User: The target is a PqqD family protein from unclassified Candidatus Omnitrophota.

Target sequence: MINPKQRLRVKPSIIYTELDNKEAVLLNFETKYFYRLNEAGVRIWQLLDGKKTIGEITDAIVDEYDVDKDKAFASVNRQIKKLIKEKMVEITA

Starting minibinder: QDKLEVFIEIEKPKDEEAQEVQNKFKEKLKEAIKKIKEELGLEDVDDLDEILERILSSGGGSDAADAFMEFIEELIEEFAEYLRERLR

Predicted starting complex, target first:
């Protein structure tokens, strides 16, 4: 299901508000639930611009957080799968 | 060799108290959506993306759309404050 060459973007049905500690709250008008993202989740959210591939997002996380690439890829994939499950993102290409 | 671990989680409340709070906010959101649909004449529109596009593209051109967005921002801030207190 998750292809590292896919591009994804945040759906317009999502309202995003930053918290003071670099975390964020999301409101999904489709599911009508509120969600919290931790700091790393917020960064991945910001990178979901419809232009970057999952591989490119992973590379950005590796560079910014100085973390092992395999761990970053697994974490990025895990979050993206959750975002798709919760109807927050859509495939653009 | 302590490297910064990337942890990426979407937290959805799972206990009974957290679920009740989320349901309360969900009901407030449902009422707000119903009200803005009535005020914008969108009662027959079921496509949420179309409704939100009409609200957002009104960009200060409709008092109803502005009030709705202000309420939604206030609602999100209330929920964010709940999360801050619960996680401390």
């Amino acid at each position: 299901m998750i292809n590292p060459k896919q591009r994804l973007r945040v759906k317009p049905s999502i309202i995003y508000t930053e918290l003071d500690n670099k975390e964020a709250v999301l409101l999904n008008f489709e599911t009508k639930y509120f969600y919290r993202l931790n700091e790393a989740g917020v960064r991945i959210w910001q990178l979901l611009d419809g232009k970057k591939t999952i591989g490119e997002i992973t590379d950005a996380i590796v560079d910014e957080y100085d973390v092992d690439k395999d761990k970053a890829f697994a974490s990025v994939n895990r979050q993206i799968k959750k975002l798709i499950k919760e109807k927050m993102v859509e495939i653009t290409a | 060799q302590d490297k910064l671990e990337v942890f990426i989680e979407i937290e959805k409340p799972k206990d009974e108290e957290a679920q009740e709070v989320q349901n309360k906010f969900k009901e407030k959101l449902k009422e707000a959506i119903k009200k803005i649909k009535e005020e914008l004449g969108l009662e027959d529109v079921d496509d949420l993306d179309e409704i939100l596009e009409r609200i957002l593209s009104s960009g200060g051109g409709s008092d109803a759309a502005d009030a709705f967005m202000e309420f939604i921002e206030e609602l999100i801030e209330e929920f964010a404050e709940y999360l801050r207190e619960r996680l401390r």

Expert: All structures and outcomes here are computed predictions, not measurements.

User: Is I8L/Q22Y/K26M likely to make the binder stickier?

Expert: No, likely less sticky. In the starting binder, strand residue I8 touches target Q79, while in helix 1, Q22 hydrogen-bonds to target F34's backbone and K26 rests on target K32. The variant has no reliable pose, and no single change can be blamed.

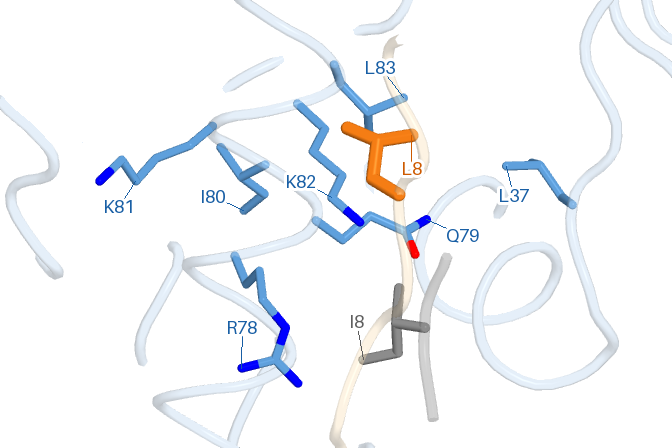
I8L overlaid on the earlier pose near target L37, Q79 and L83, with the old side chain gray, the new orange and target residues blue. These views use one predicted model apiece and draw its polar contacts as dashes; the discussion ignores those that don't recur across predictions.

User: Before I order F7E, does it hurt binding?

Expert: No, it is predicted to help. The binder's loop residue F7 lies against target N38, whereas E7 makes a backbone hydrogen bond there. This polar spot may suit glutamate better than an aromatic ring. Binder R84 also gains a salt bridge to target D20. F7E enters the working design.

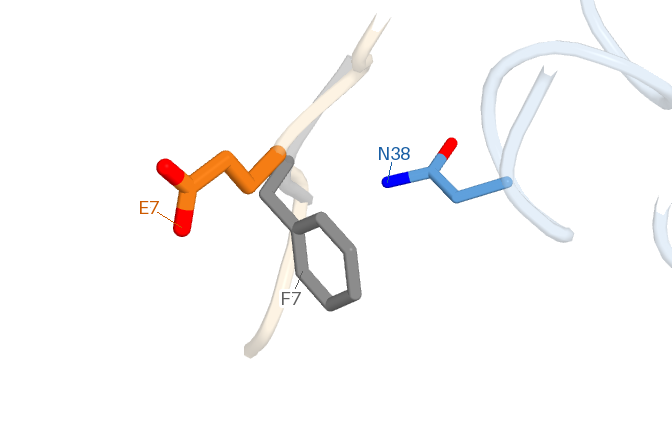
F7E beside target N38.

User: How does E53A/R84I alter recognition of the target?

Expert: Predicted recognition worsens sharply, with no dependable pose. E53, in binder helix 2, has no steady contact beforehand, while R84, in helix 3, pairs with target D20. Isoleucine cannot keep that salt bridge, which may contribute, but neither change is isolated.

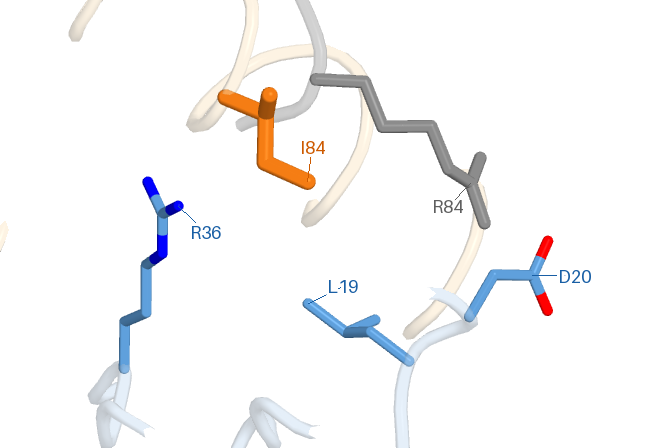
R84I near target L19, D20 and R36.

User: Does I10R/I76L gain or lose affinity against the working design?

Expert: It loses predicted affinity, and its placement is uncertain. Both original binder residues cover hydrophobic surface: I10, on the strand, meets target Y35, L37, L83 and M88, and I76, in helix 3, meets target I15, T17, V25 and L27. Either change could disturb that packing.

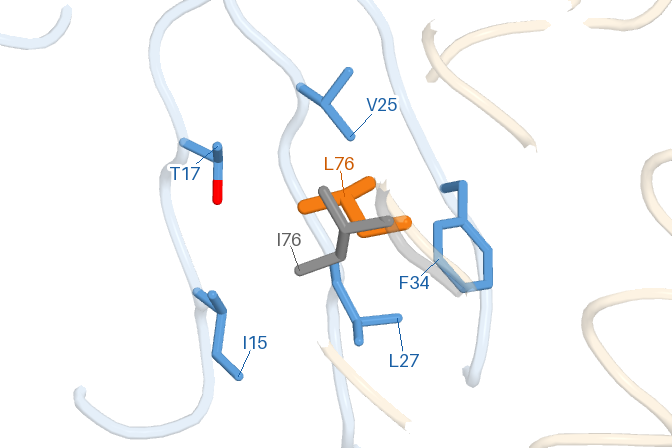
I76L overlaid on the earlier pose near target I15, T17, V25 and L27.

User: Suppose I10R alone were present. Would this be a poorer binder?

Expert: Yes, a poorer one in the model, again without a trustworthy pose. While binder residue 10 covers the patch around target L37 and L83, a charged arginine is probably a poor substitute for isoleucine.

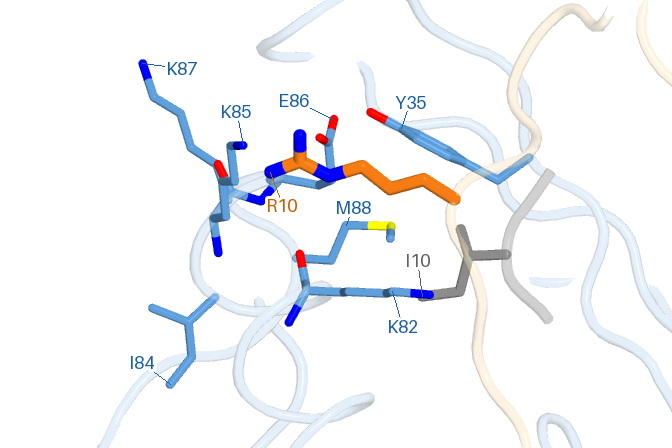
I10R overlaid on the earlier pose near target Y35, K82 and M88.

User: Does E9F/Q22F leave the target bound more firmly?

Expert: No, less firmly by prediction, and the binding mode is unresolved. The binder's strand residue E9 forms a salt bridge with target R36, and Q22 hydrogen-bonds to target F34's backbone. Phenylalanine side chains can do neither, though which loss matters is unclear.

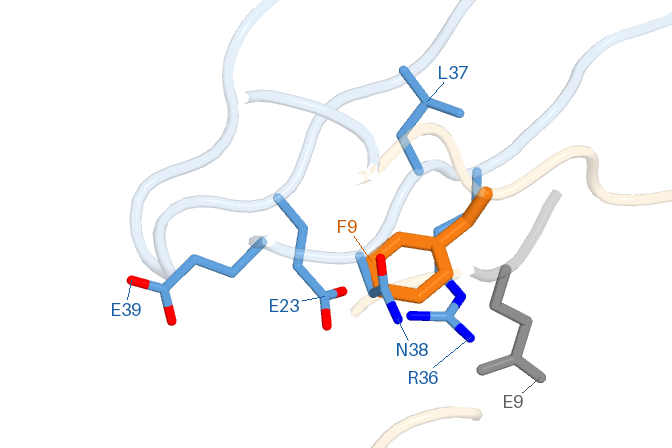
E9F overlaid on the earlier pose near target R36 and N38.

User: Is I10V/L29F/F79W likely to make the binder stickier?

Expert: No, likely far less sticky, with no convincing pose. The changes shrink binder I10 on the hydrophobic patch, enlarge L29 against target L27, F29 and K32, and enlarge F79 against target V25 and F34. All stay hydrophobic, so shape may be the problem. The working design still carries only F7E.

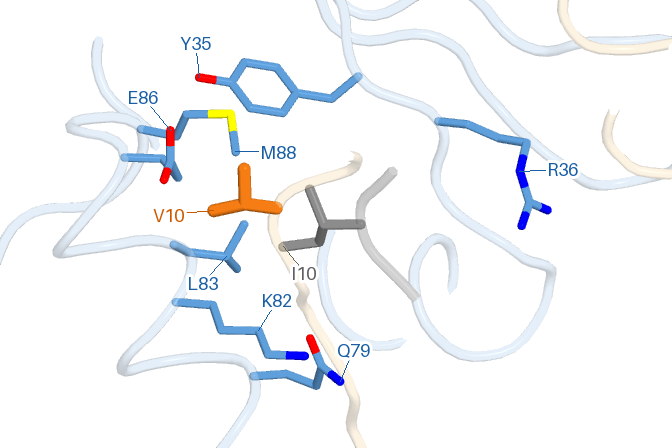
I10V overlaid on the earlier pose near target Y35, L83 and M88.

User: Would ordering I8M/K30D cost me binding?

Expert: No, the prediction improves. Binder I8 touches target G41, I44 and Q79, but M8 sits on Y35, L37, K82, L83 and M88, largely the patch binder I10 covered, suggesting the strand has shifted. In helix 1, D30 replaces a like charge beside target K32 with a salt bridge. Both are kept, and the credit cannot be divided.

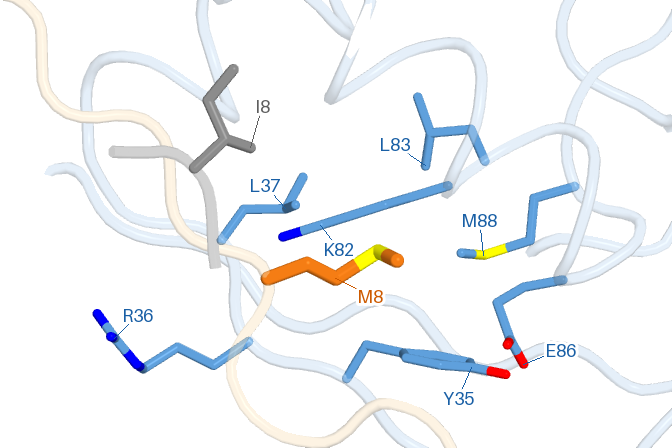
I8M near target Y35, L37, L83 and M88, with the old binder overlaid on the new pose.

User: What does L4M/L29I/D30N do to recognition?

Expert: Modelled recognition worsens. The binder's loop residue L4 nestles among target I61, Y65, V67, A72 and S75, whereas M4 reaches only Y65. Binder I29 keeps its contacts and adds target F34, but neutral N30 gives up the salt bridge to target K32. Nearby loop hydrogen bonds to target N38 also disappear, so several losses could contribute.

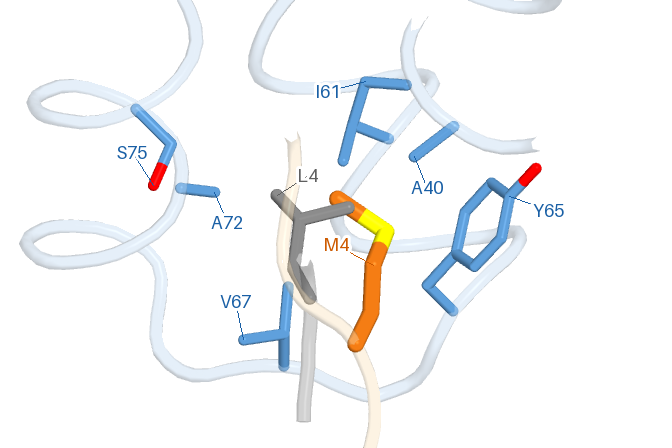
L4M near target I61, Y65, V67 and A72.

User: Does F79L gain or lose affinity?

Expert: It loses a great deal of predicted affinity and no longer docks with any certainty. From helix 3, binder F79 contacts target V25, F34 and Y35. Leucine is smaller and lacks the flat ring, so it probably fits this partly aromatic surface poorly.

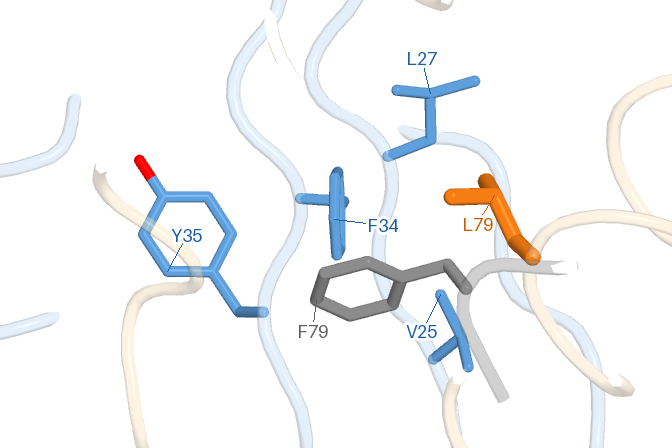
F79L near target V25, F34 and Y35.

User: With I10R/L56R/E77K present, would the binder be poorer?

Expert: No, it is predicted to be far better, and all three are carried forward. Binder I10 now only grazes target Y35, while R10 lies against Y33 and Y35. Binder positions 56 and 77 previously lack steady contacts; R56, in helix 2, hydrogen-bonds to the backbone of target P12 and I14, and K77, in helix 3, touches target T17. Arginine at 10 may be acceptable now because binder M8 covers the hydrophobic patch, though its own contribution is unknown.

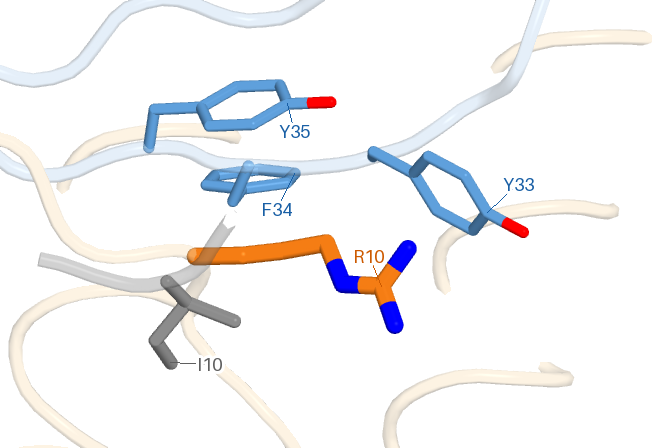
I10R beside target Y33, F34 and Y35.

User: Is the target held more firmly with E11L/L52F?

Expert: Yes, more firmly in the model. In the binder's loop, L11 loses E11's salt bridge to target R36 but keeps the backbone hydrogen bond to F34 and packing on both. Binder E7 and E9 now pair with R36 instead. In helix 2, L52 touches target P12 and S13, and the larger F52 also reaches I15 and F29. Broader hydrophobic coverage may explain the gain, and both join the working design.

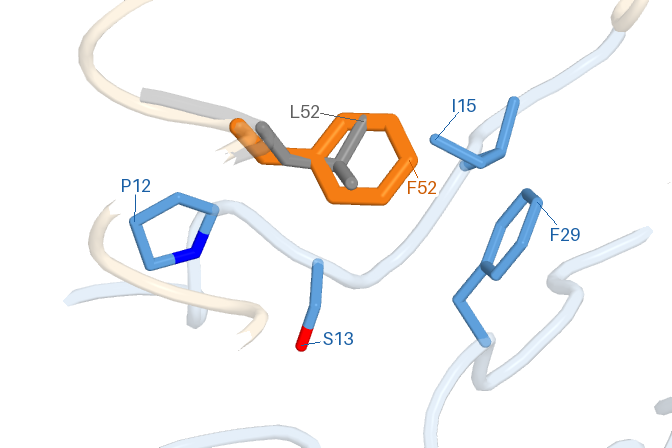
L52F near target P12, S13, I15 and F29.

User: Is I76L likely to make it stickier?

Expert: No, likely about unchanged. Binder L76 keeps isoleucine's contacts with target I15, L27 and F34 and adds T17 and V25, without a clear benefit. Either shape seems to fit here, and I76 stays.

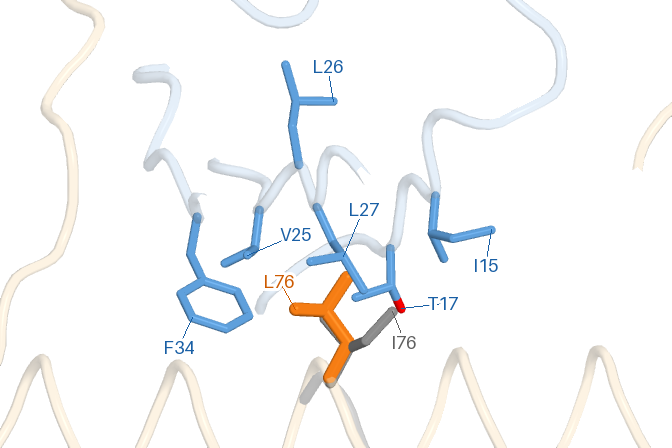
I76L near target I15, T17, V25, L27 and F34.

User: Before D49F goes on the order sheet, does it hurt binding?

Expert: Yes, predicted binding suffers. In binder helix 2, D49 forms a salt bridge with target K11 and hydrogen-bonds to the side chain and backbone of S13. F49 merely rests against target R9 and P12, which apparently cannot replace those polar bonds. D49 stays.

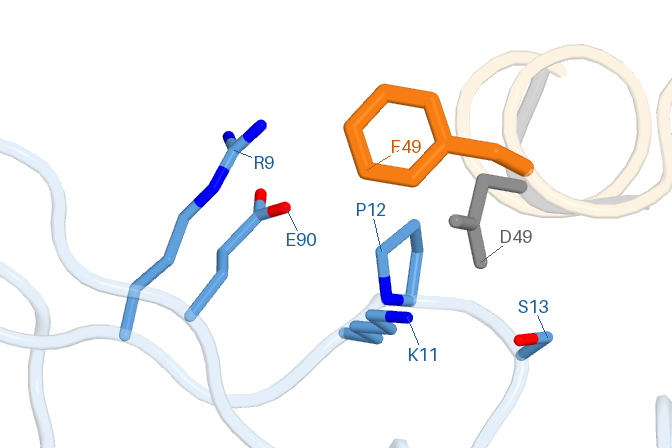
D49F near target R9, K11, P12 and S13.

User: How does E7K affect recognition?

Expert: Computed recognition is essentially unchanged. Binder K7 loses the salt bridge to target R36 but retains the backbone hydrogen bonds to N38. Tolerating a charge reversal suggests the backbone matters more here than the charge. E7 is retained.

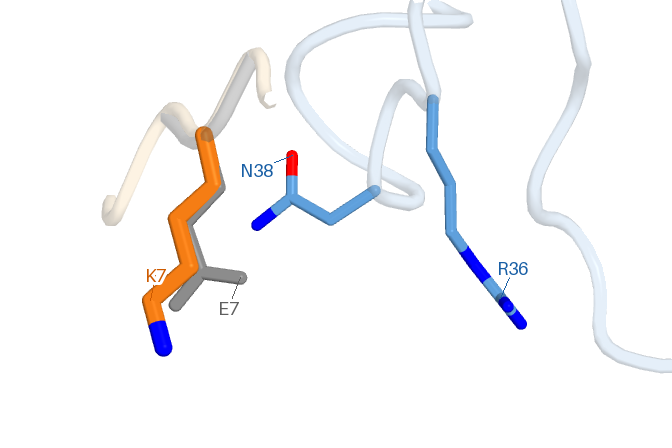
E7K beside target R36 and N38.

User: Does M8L gain or lose affinity?

Expert: Neither; predicted affinity is conserved. Binder L8 loses methionine's contacts with target Q79 and K82 but still covers Y35, L37, L83 and M88, probably the part that matters. M8 stays.

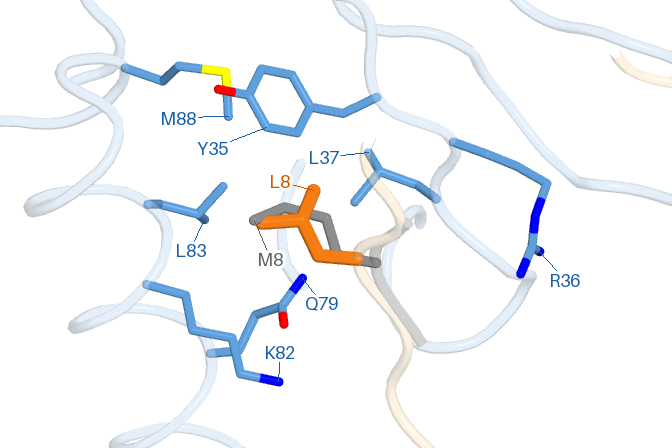
M8L near target Y35, L37, Q79, K82, L83 and M88.

User: Which design is best overall, and what does this target want?

Expert: The best carries F7E/I8M/I10R/E11L/K30D/L52F/L56R/E77K. It is predicted to bind far better than the start, with a confidently modelled interface.

Final sequence: QDKLEVEMERLKPKDEEAQEVQNKFKEKLDEAIKKIKEELGLEDVDDLDEIFERIRSSGGGSDAADAFMEFIEELIKEFAEYLRERLR

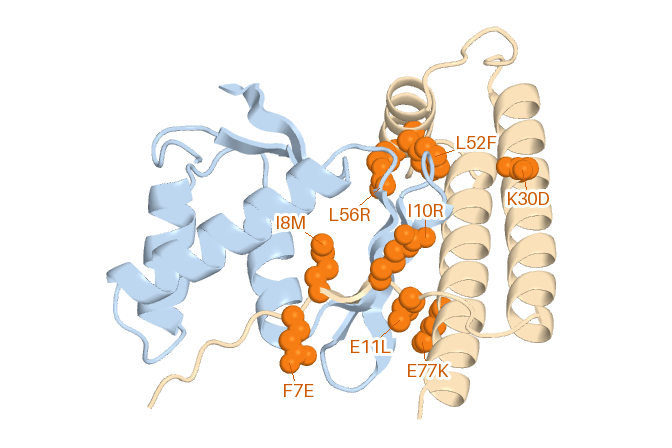
The final complex, with the target pale blue, the binder pale orange and side chains differing from the start as orange spheres.

The predictions favor a binder strand running along target F34 to N38, held by backbone hydrogen bonds from binder positions 7, 9 and 11. Position 7 accepts either charge. Position 8 suits methionine or leucine on the patch around target L37, L83 and M88, and arginine at 10 appears only in a favored design where position 8 covers that patch.

On the target's I15, V25, L27, F29 and F34 face, they favor phenylalanine at binder 79 and isoleucine or leucine at 76. Among polar contacts, they favor aspartate at 49 for target K11 and S13. Support for binder L4 near target Y65, F52 on I15 and F29, D30 beside K32, and R56 against the P12 and I14 backbone comes only from combined changes.

The predictions argue against shrinking binder F79 to leucine, trading D49's polar bonds for an aromatic ring, or putting a charge on the residue that covers the hydrophobic patch around target L37.